# Side-chain requirements for an antibody against a bacterial ester cyclase

The site considered here, on a bacterial ester cyclase, posed a problem of mixed chemistry. It offered methionine, leucine, proline and other nonpolar side chains, which pair through close fit and exclusion of water, interspersed with glycine-rich loops whose backbone offers hydrogen bonds. An antibody variable fragment had to accommodate both. All structures and effects described here were computed, and none rests on a binding measurement.

Target sequence: MTVETIERQAAIVTGPVITRRGASVGGGIMCLGVATMDPVEVMRRFVEQFQSEGKTEVAEELLADDFVDHCPMPGMGTDRNAVMQLFAMLRGAIPDLHVTIQRQFADGDRVATYKTFSGTHKGTFLGIPATGNSVNFDVIDIVRVTDGKMREHWNGVDSATLMQQLGVAG

Starting antibody: VH: QVQLVQSGAEVKKPGESLKISCKGSGYTFTSYLVGWVRQKPGKGLEWVGIILPSKSIPRYSPSFQGLVTFSADKSSSTAYLQWSSLQASDTAIYYCARIVIKNFIRFIDVWGQGTTVTVSS VL: QSVLTQPPSASGTPGQRVTISCSGGSSDIGGKNVNWYQQLPATAPKLLIYNNNNRASGVSDRFSGSKSGTSASLAISGLQSVDEADYFCAASDNFEGATLFGGGTKLTVL

Structure prediction before any mutation:
């Protein structure tokens, strides 16, 4: 579900996807109680506000308590805390990390995101000392999103490109 | 076949300098980190640190910071470990190691044969 | 420098199964991969197991590894006299790159 789809569901040109209990006449559909955030919008916020901008409170809001990563970084856990740890470490190595969404769509409660990670290698990563090299590599993931929360995650990472950019064989 | 061949045994006095070598062959030397590991007589293995040979950028274990220097020569596929002033406590076997990163998993897959360094007055 | 805890020695007779433990605190071994190295007498170490349970190329399937929480284990089945060696576990930090070794276990084949 896209941002445009959410906006078209509003009965009148409205702001955020929150509804007001007992709203005025102009808020007819807006009186539908609390609306569940669109899965695509959840993942757009997660990528832009957390992964790219580093707003940890957004990840804490959007990751479910029972979140499971099926493709964890080797040696790391599979829970929401592991996600927080991974990105703390990534930002330590790439302080200017930026994540660009290239394509994003949903099929039901599953959101696929094709995204590009970019920045400068300024800290240790995988034991590789800071090289000053630019990084630019692609990630595709699928996240199951229900009730406005991220529940399960799968991914593919172009690790060969990343390793080569860091100056080592993958 | 991937090999790391180290320079021969050294007998030194306290205060002397030393540079030992580790030559890689059978692979693209600049594409892998080189690690250094110390083993004192009758003791276990201790992590000394690593160097990225392509840029000659070292990273030392805190216990060895300021005590040793790593370097690499890309043209000869050789990594070096050196001391400016040896102490008796530096007596040990020193191994170089090739570090592999595969699917984000980091391990040593090939070890050099070791260089025995003996420091005594 | 911290050291992972291993028993200083282990023993078995030919044909037996022997296990060697490796443990540490949650920060020493918990979210990290565990590797195992064999050091035969007067030789350099050799990789046996990486990432907890993957055998290195050319390593006999008599060797297996496992990890649970803050404990890792190396198992050797069908013990042979050529297995007599020192065995070291290592916890590798996938991000900072520091390696923490165990103190080593001397395996004797009786």
């Amino acid at each position: 579900m896209t941002v445009e789809t959410i906006e078209r569901q509003a009965a009148i040109v409205t702001g955020p996807v929150i509804t007001r209990r007992g709203a005025s006449v102009g808020g007819g559909i807006m009186c539908l109680g609390v609306a569940t955030m669109d899965p695509v919008e959840v993942m757009r916020r997660f990528v832009e506000q957390f992964q790219s901008e580093g707003k940890t409170e957004v990840a804490e809001e959007l990751l479910a308590d029972d979140f499971v990563d099926h493709c964890p970084m080797p040696g790391m856990g599979t829970d929401r805390n592991a996600v927080m740890q991974l990105f703390a470490m990534l930002r330590g190595a790439i302080p200017d990390l930026h994540v660009t969404i290239q394509r994003q769509f949903a099929d039901g409660d599953r959101v696929a995101t094709y995204k590009t990670f970019s920045g400068t290698h300024k800290g240790t990563f995988l034991g590789i000392p800071a090289t000053g090299n630019s990084v630019n590599f692609d990630v595709i993931d699928i996240v199951r999103v229900t009730d406005g929360k991220m529940r399960e995650h799968w991914n593919g990472v172009d690790s060969a490109t990343l390793m080569q950019q860091l100056g080592v064989a993958g | 076949q991937v090999q790391l061949v180290q320079s021969g045994a050294e007998v030194k006095k306290p205060g002397e300098s030393l540079k030992i070598s580790c030559k890689g062959s059978g692979y693209t030397f600049t594409s892998y980190l080189v690690g250094w590991v110390r083993q004192k007589p009758g003791k276990g293995l201790e992590w000394v640190g690593i160097i990225l040979p392509s840029k000659s950028i070292p990273r030392y274990s805190p216990s060895f910071q300021g005590l040793v220097t790593f370097s690499a020569d890309k043209s000869s596929s050789t990594a070096y470990l050196q001391w400016s002033s040896l102490q008796a406590s530096d007596t040990a076997i020193y191994y170089c190691a090739r570090i592999v990163i595969k699917n984000f998993i980091r391990f040593i897959d090939v070890w050099g044969q070791g260089t025995t360094v003996t420091v005594s007055s | 420098q911290s050291v992972l805890t291993q028993p200083p020695s282990a023993s078995g007779t030919p044909g037996q199964r022997v296990t060697i433990s490796c443990s540490g605190g949650s920060s020493d071994i918990g979210g990290k991969n565990v590797n195992w190295y064999q050091q035969l007498p007067a030789t350099a170490p050799k990789l046996l197991i990486y990432n907890n349970n993957n055998r290195a190329s050319g390593v006999s399937d008599r060797f297996s590894g496992s990890k649970s929480g803050t404990s890792a284990s190396l198992a050797i089945s069908g013990l042979q006299s050529v297995d007599e060696a020192d065995y070291f576990c290592a916890a590798s930090d996938n991000f900072e790159g520091a390696t923490l070794f165990g103190g080593g276990t001397k395996l004797t084949v009786l």

Each chain is numbered sequentially, without an antibody numbering scheme. Antibody residues are labelled heavy or light, and unlabelled residues belong to the target. Each variant was built on, and compared with, the best design so far, called the reference.

## 1. Heavy 54 and light 95

With leucine in place of both heavy Ser54 and light Phe95, the variant came out behind the starting design in the prediction. In CDR-L3, light Phe95 had lain against Met73, Met76, Leu86, Met89 and Phe125, while its backbone hydrogen-bonded to Leu126 and Gly127. Leucine retained only Met89. Heavy Leu54, in CDR-H2, made fuller contact with Gly167 than serine had. The smaller side chain at light 95 plausibly underfilled a broad nonpolar patch, although the mutations were not separated.

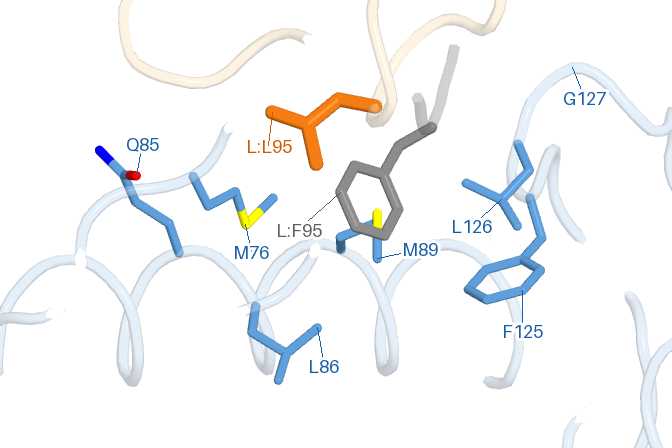
Leucine in place of light Phe95 near Met76, Leu86, Met89 and Phe125, with the old side chain gray, the new one orange and target residues blue, as in all close-ups. These views use one predicted model apiece and draw its polar contacts as dashes; the text goes by what most predictions agree on, which may be fewer bonds.

## 2. Heavy 59 and 105

Phenylalanine in place of heavy Arg59, together with glutamate in place of heavy Ile105, ranked lower. The CDR-H2 arginine had rested against Thr124 and hydrogen-bonded to it, whereas the ring, which has no donor group, only grazed it. In CDR-H3, glutamate kept the contact with Pro74 but set a charge beside a nonpolar ring. Either mutation could have been responsible.

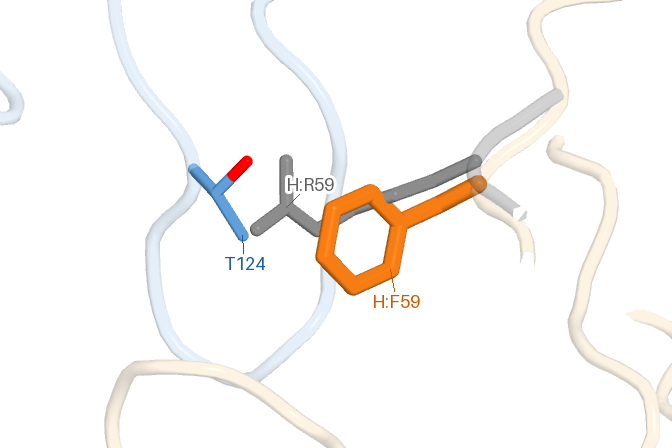
Phenylalanine in place of heavy Arg59, shown with Thr124.

## 3. Heavy 59

A variant carrying only proline in place of heavy Arg59 also fell behind in the prediction. Proline made no stable contact with the target, so the hydrogen bond to Thr124 was again absent. Nearby contacts shifted, with heavy Ile50 leaving Pro129 and heavy Leu52 reaching Val168. Both replacements suggested that Thr124 suits a long hydrogen-bond donor, though proline may also have strained the backbone.

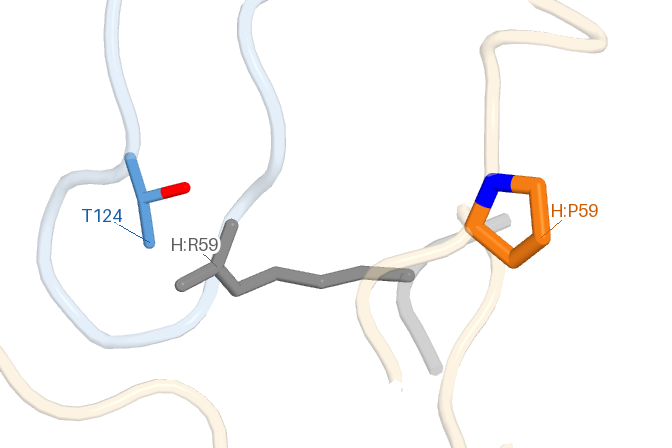
Proline in place of heavy Arg59, shown with Thr124.

## 4. Light 33

Threonine in place of light Asn33 came out ahead in the prediction and became the reference. In CDR-L1, asparagine had merely brushed Gly75, while threonine settled against Pro74. Its methyl-bearing branch probably suited the proline ring better than an amide did. Elsewhere, heavy Arg106 gained a hydrogen bond to the Leu126 backbone, while light Phe95 lost its bond to that residue and its contacts with Met73 and Leu86.

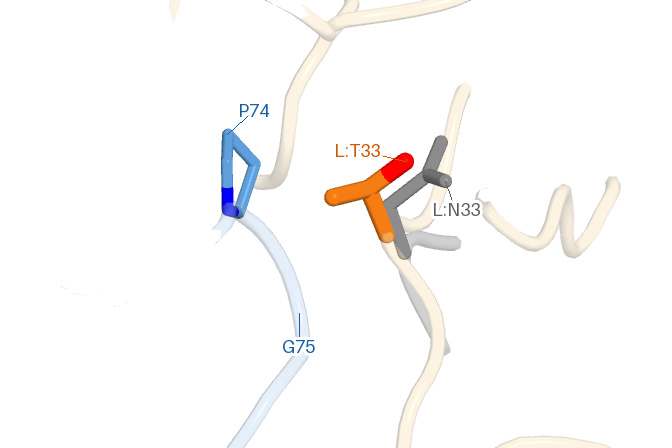
Threonine in place of light Asn33, shown with Pro74 and Gly75.

## 5. Heavy 104

With tyrosine in place of heavy Phe104, the design ranked lower than the new reference. This CDR-H3 phenylalanine had nestled among Met73, Pro74, Phe125, Leu126, Val157, Ser159, Leu162 and Met163. Tyrosine lost Phe125, Val157, Leu162 and Met163. A hydroxyl is costly to bury without a partner, and it may have kept the ring from seating fully in this largely nonpolar pocket.

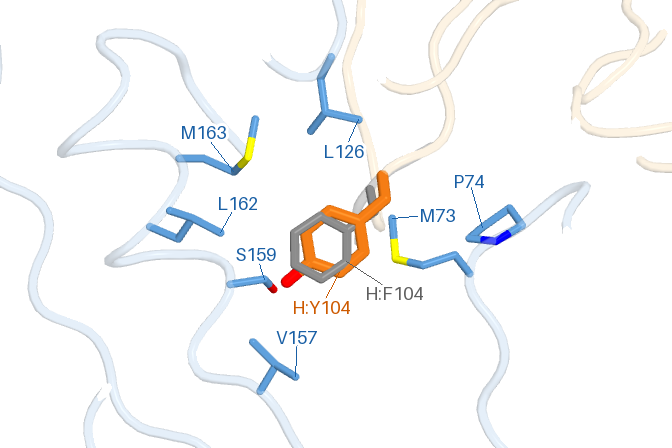
Tyrosine in place of heavy Phe104, shown with Met73, Pro74, Leu126, Val157, Leu162 and Met163.

## 6. Heavy 31

Lysine in place of heavy Ser31 ranked about level with the reference and was not retained. Both residues joined CDR-H1 to Ala169 through a hydrogen bond between backbones. Such a bond needs no particular side chain, which probably explains the indifference.

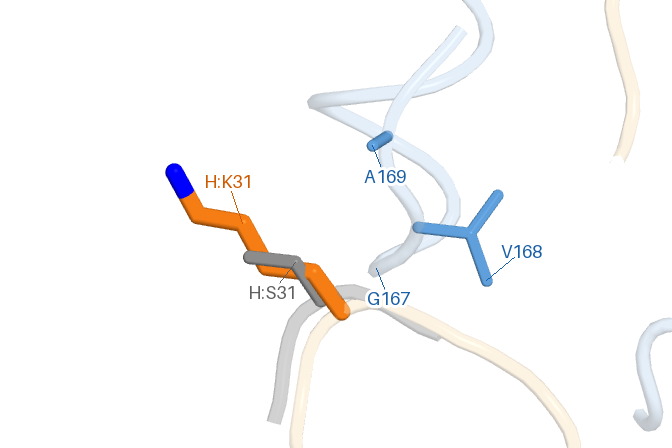
Lysine in place of heavy Ser31, shown with Gly167, Val168 and Ala169.

## 7. Heavy 104

The prediction put isoleucine in place of heavy Phe104 behind the reference. Isoleucine touched only Met73, Pro74 and Leu126, and both heavy Ile101 and light Asn94 lost contact with Leu126. Taken with the tyrosine variant, this implied that neither hydrophobicity nor aromaticity alone sufficed. The pocket seemed to require a large, flat and wholly nonpolar side chain.

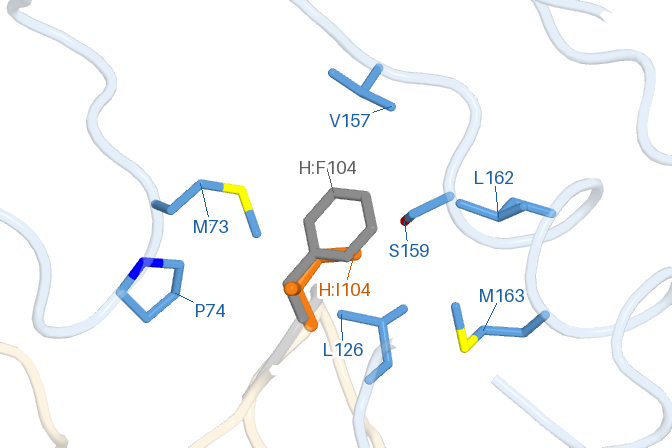
Isoleucine in place of heavy Phe104, shown with Met73, Pro74, Leu126, Val157, Leu162 and Met163.

## 8. Heavy 31 and 106

Lysine in place of heavy Ser31, now paired with leucine in place of heavy Arg106, ranked higher, and both mutations entered the reference. Lysine again kept the backbone bond to Ala169. In CDR-H3, leucine exchanged arginine's hydrogen bond to the Leu126 backbone for nonpolar contact with the same residue. Light Phe95 regained its bond to Leu126, although heavy Ile101 lost Met163, heavy Phe104 lost Leu162 and light Lys32 lost its bond to Gly75.

Because the lysine alone had been neutral, the leucine was the likelier source of the gain. It may have covered Leu126 without the cost of stripping water from a charged group.

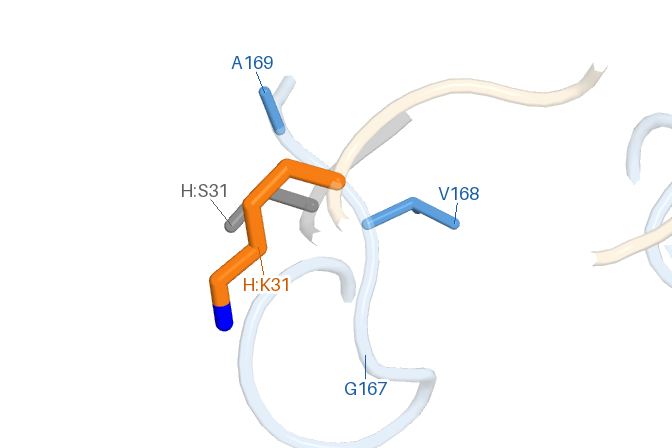
Lysine in place of heavy Ser31, shown with Gly167, Val168 and Ala169.

## 9. Heavy 105 and light 29

Valine in place of heavy Ile105 and methionine in place of light Ile29 together came out ahead in the prediction, and this variant became the reference. Valine met Pro74 just as isoleucine had, and neither residue at light 29, in CDR-L1, held a stable contact with the target. The contacts did not explain the gain, and neither mutation could be credited alone.

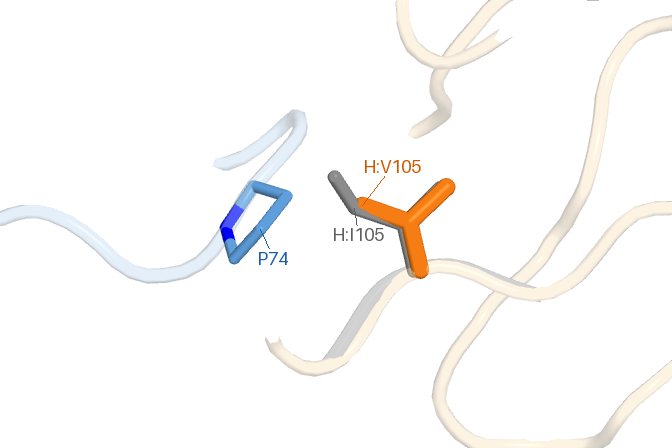
Valine in place of heavy Ile105, shown with Pro74.

## 10. Heavy 106 and light 95

The variant with lysine in place of heavy Leu106 and histidine in place of light Phe95 ranked lower. Lysine gave up the contact with Leu126 and found no other. Light Phe95 had by now been lying against Met89, Leu90, Ala93 and Phe125. Histidine lost Leu90, Ala93 and the backbone bond to Leu126, while gaining a hydrogen bond to the Thr124 backbone. Both mutations brought polarity to nonpolar surfaces, and either may have contributed.

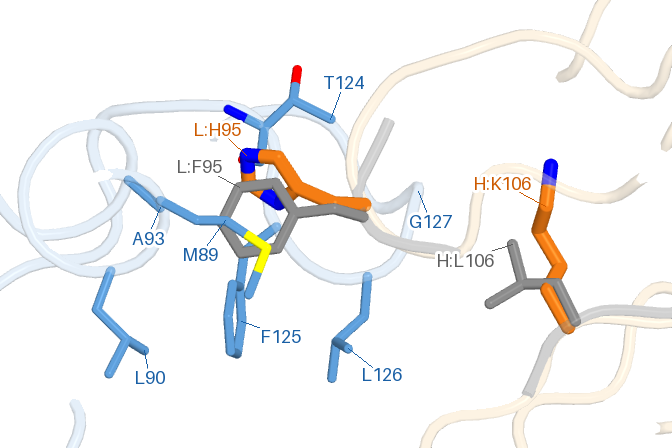
Histidine in place of light Phe95 and lysine in place of heavy Leu106, shown with Met89, Leu90, Ala93, Phe125 and Leu126.

## 11. Heavy 101 and 104

Proline in place of heavy Ile101, combined with tyrosine in place of heavy Phe104, finished behind in the prediction. The CDR-H3 isoleucine had covered Leu126 and Ile128, whereas proline only skimmed Met163 and Val168. Tyrosine lost Val157 and Ser159, and the backbone bond to Ala169 passed from heavy Lys31 to heavy Thr30. Since tyrosine had already ranked lower alone, the proline's share remained uncertain.

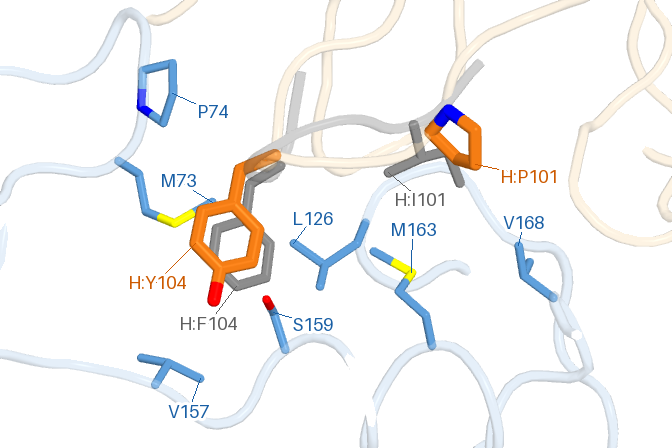
Tyrosine in place of heavy Phe104 and proline in place of heavy Ile101, shown with Pro74, Leu126, Val157, Ser159 and Met163.

## 12. Heavy 31 and light 97

With proline in place of heavy Lys31 and glutamate in place of light Gly97, the design ranked far lower. Proline preserved the backbone bond to Ala169 and added contact with Val168 and Ala169. In CDR-L3, glutamate lost glycine's marginal contact with Gly127. CDR-H2 also loosened, as heavy Ile50, Leu52 and Lys55 lost their respective interactions with Gly127, Pro129 and the Thr131 backbone. Introducing proline and removing glycine both restrict a backbone, so either may have disturbed the loops.

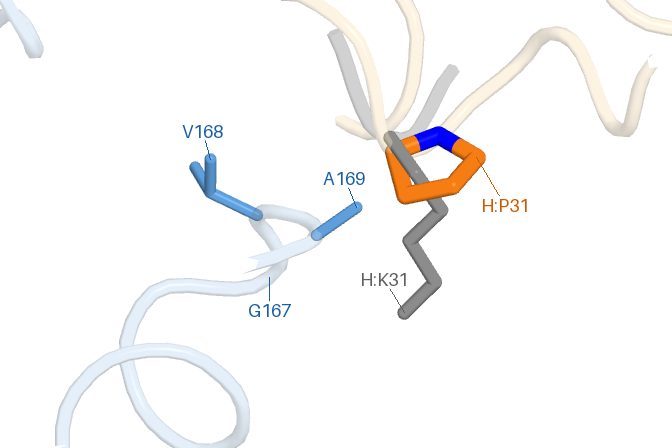
Proline in place of heavy Lys31, shown with Gly167, Val168 and Ala169.

## 13. Light 94

Aspartate in place of light Asn94 came out behind in the prediction. This CDR-L3 asparagine had only faint contact with Pro74, Leu126 and Gly127, while aspartate formed a backbone hydrogen bond to Gly127. The added bond did not account for the result. One possibility is that a negative charge was poorly accommodated among these uncharged residues.

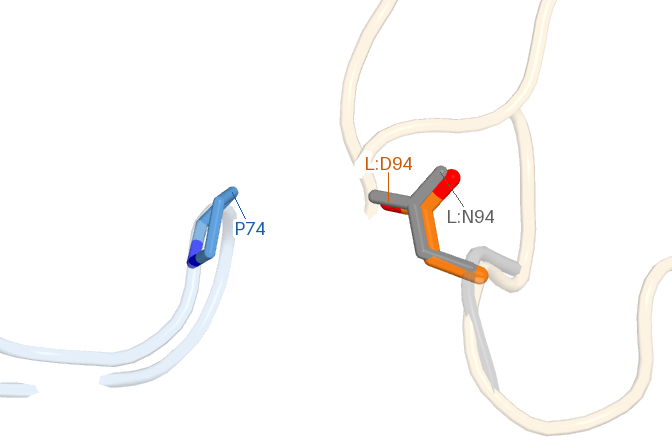
Aspartate in place of light Asn94, shown with Pro74.

## 14. Heavy 31 and 106

Serine in place of heavy Lys31, with lysine in place of heavy Leu106, ranked far lower. Serine maintained the bond to Ala169, but lysine only grazed Leu126 and Gly127, and light Phe95 lost Ala93. As serine and lysine had earlier been interchangeable at heavy 31, the loss of leucine was the more probable cause. The contacts did not explain why the fall exceeded that of variant 10, which also carried heavy Lys106.

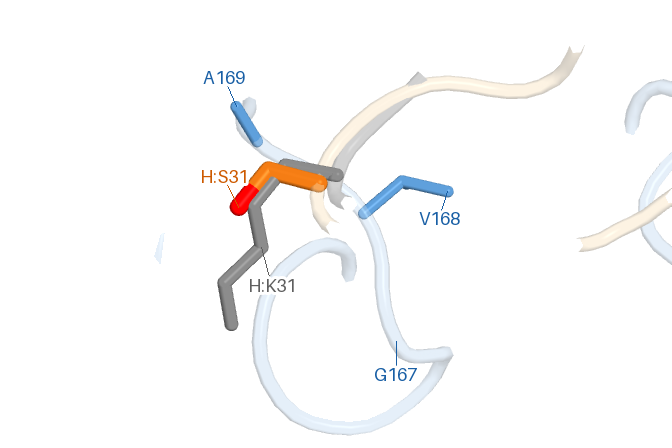
Serine in place of heavy Lys31, shown with Gly167, Val168 and Ala169.

## The resulting design and the demands of the site

Variant 9 was the best design overall and ranked far higher than the start, with a confidently predicted interface. It carried heavy Lys31, Val105 and Leu106 and light Met29 and Thr33.

Final antibody: VH: QVQLVQSGAEVKKPGESLKISCKGSGYTFTKYLVGWVRQKPGKGLEWVGIILPSKSIPRYSPSFQGLVTFSADKSSSTAYLQWSSLQASDTAIYYCARIVIKNFVLFIDVWGQGTTVTVSS VL: QSVLTQPPSASGTPGQRVTISCSGGSSDMGGKTVNWYQQLPATAPKLLIYNNNNRASGVSDRFSGSKSGTSASLAISGLQSVDEADYFCAASDNFEGATLFGGGTKLTVL

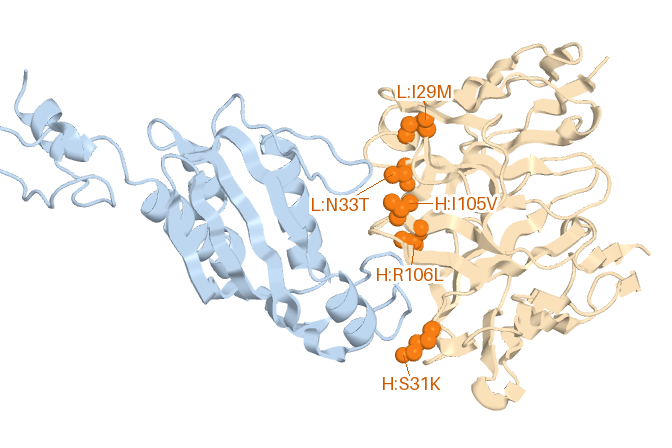
The whole final complex, with the target pale blue, the antibody pale orange and the side chains that differ from the start as orange spheres.

The predictions favored a nonpolar core, with phenylalanine at heavy 104 between Met73, Leu126 and Val157 and, on less direct evidence, another at light 95 against Met89 and Phe125. Around it they favored aliphatic residues at heavy 101 and 106 to cover Leu126, and small branched residues at heavy 105 and light 33 beside Pro74. At the margin, heavy Arg59 supplied a donor for Thr124, while heavy 31 bonded through its backbone and accepted serine or lysine.

The predictions argued against smaller or more polar replacements for either phenylalanine, and against charge at heavy 106 or light 94. Proline at heavy 59 was also disfavored. Prolines at heavy 31 and 101 and glutamates at heavy 105 and light 97 warranted caution, though each was examined only alongside another mutation.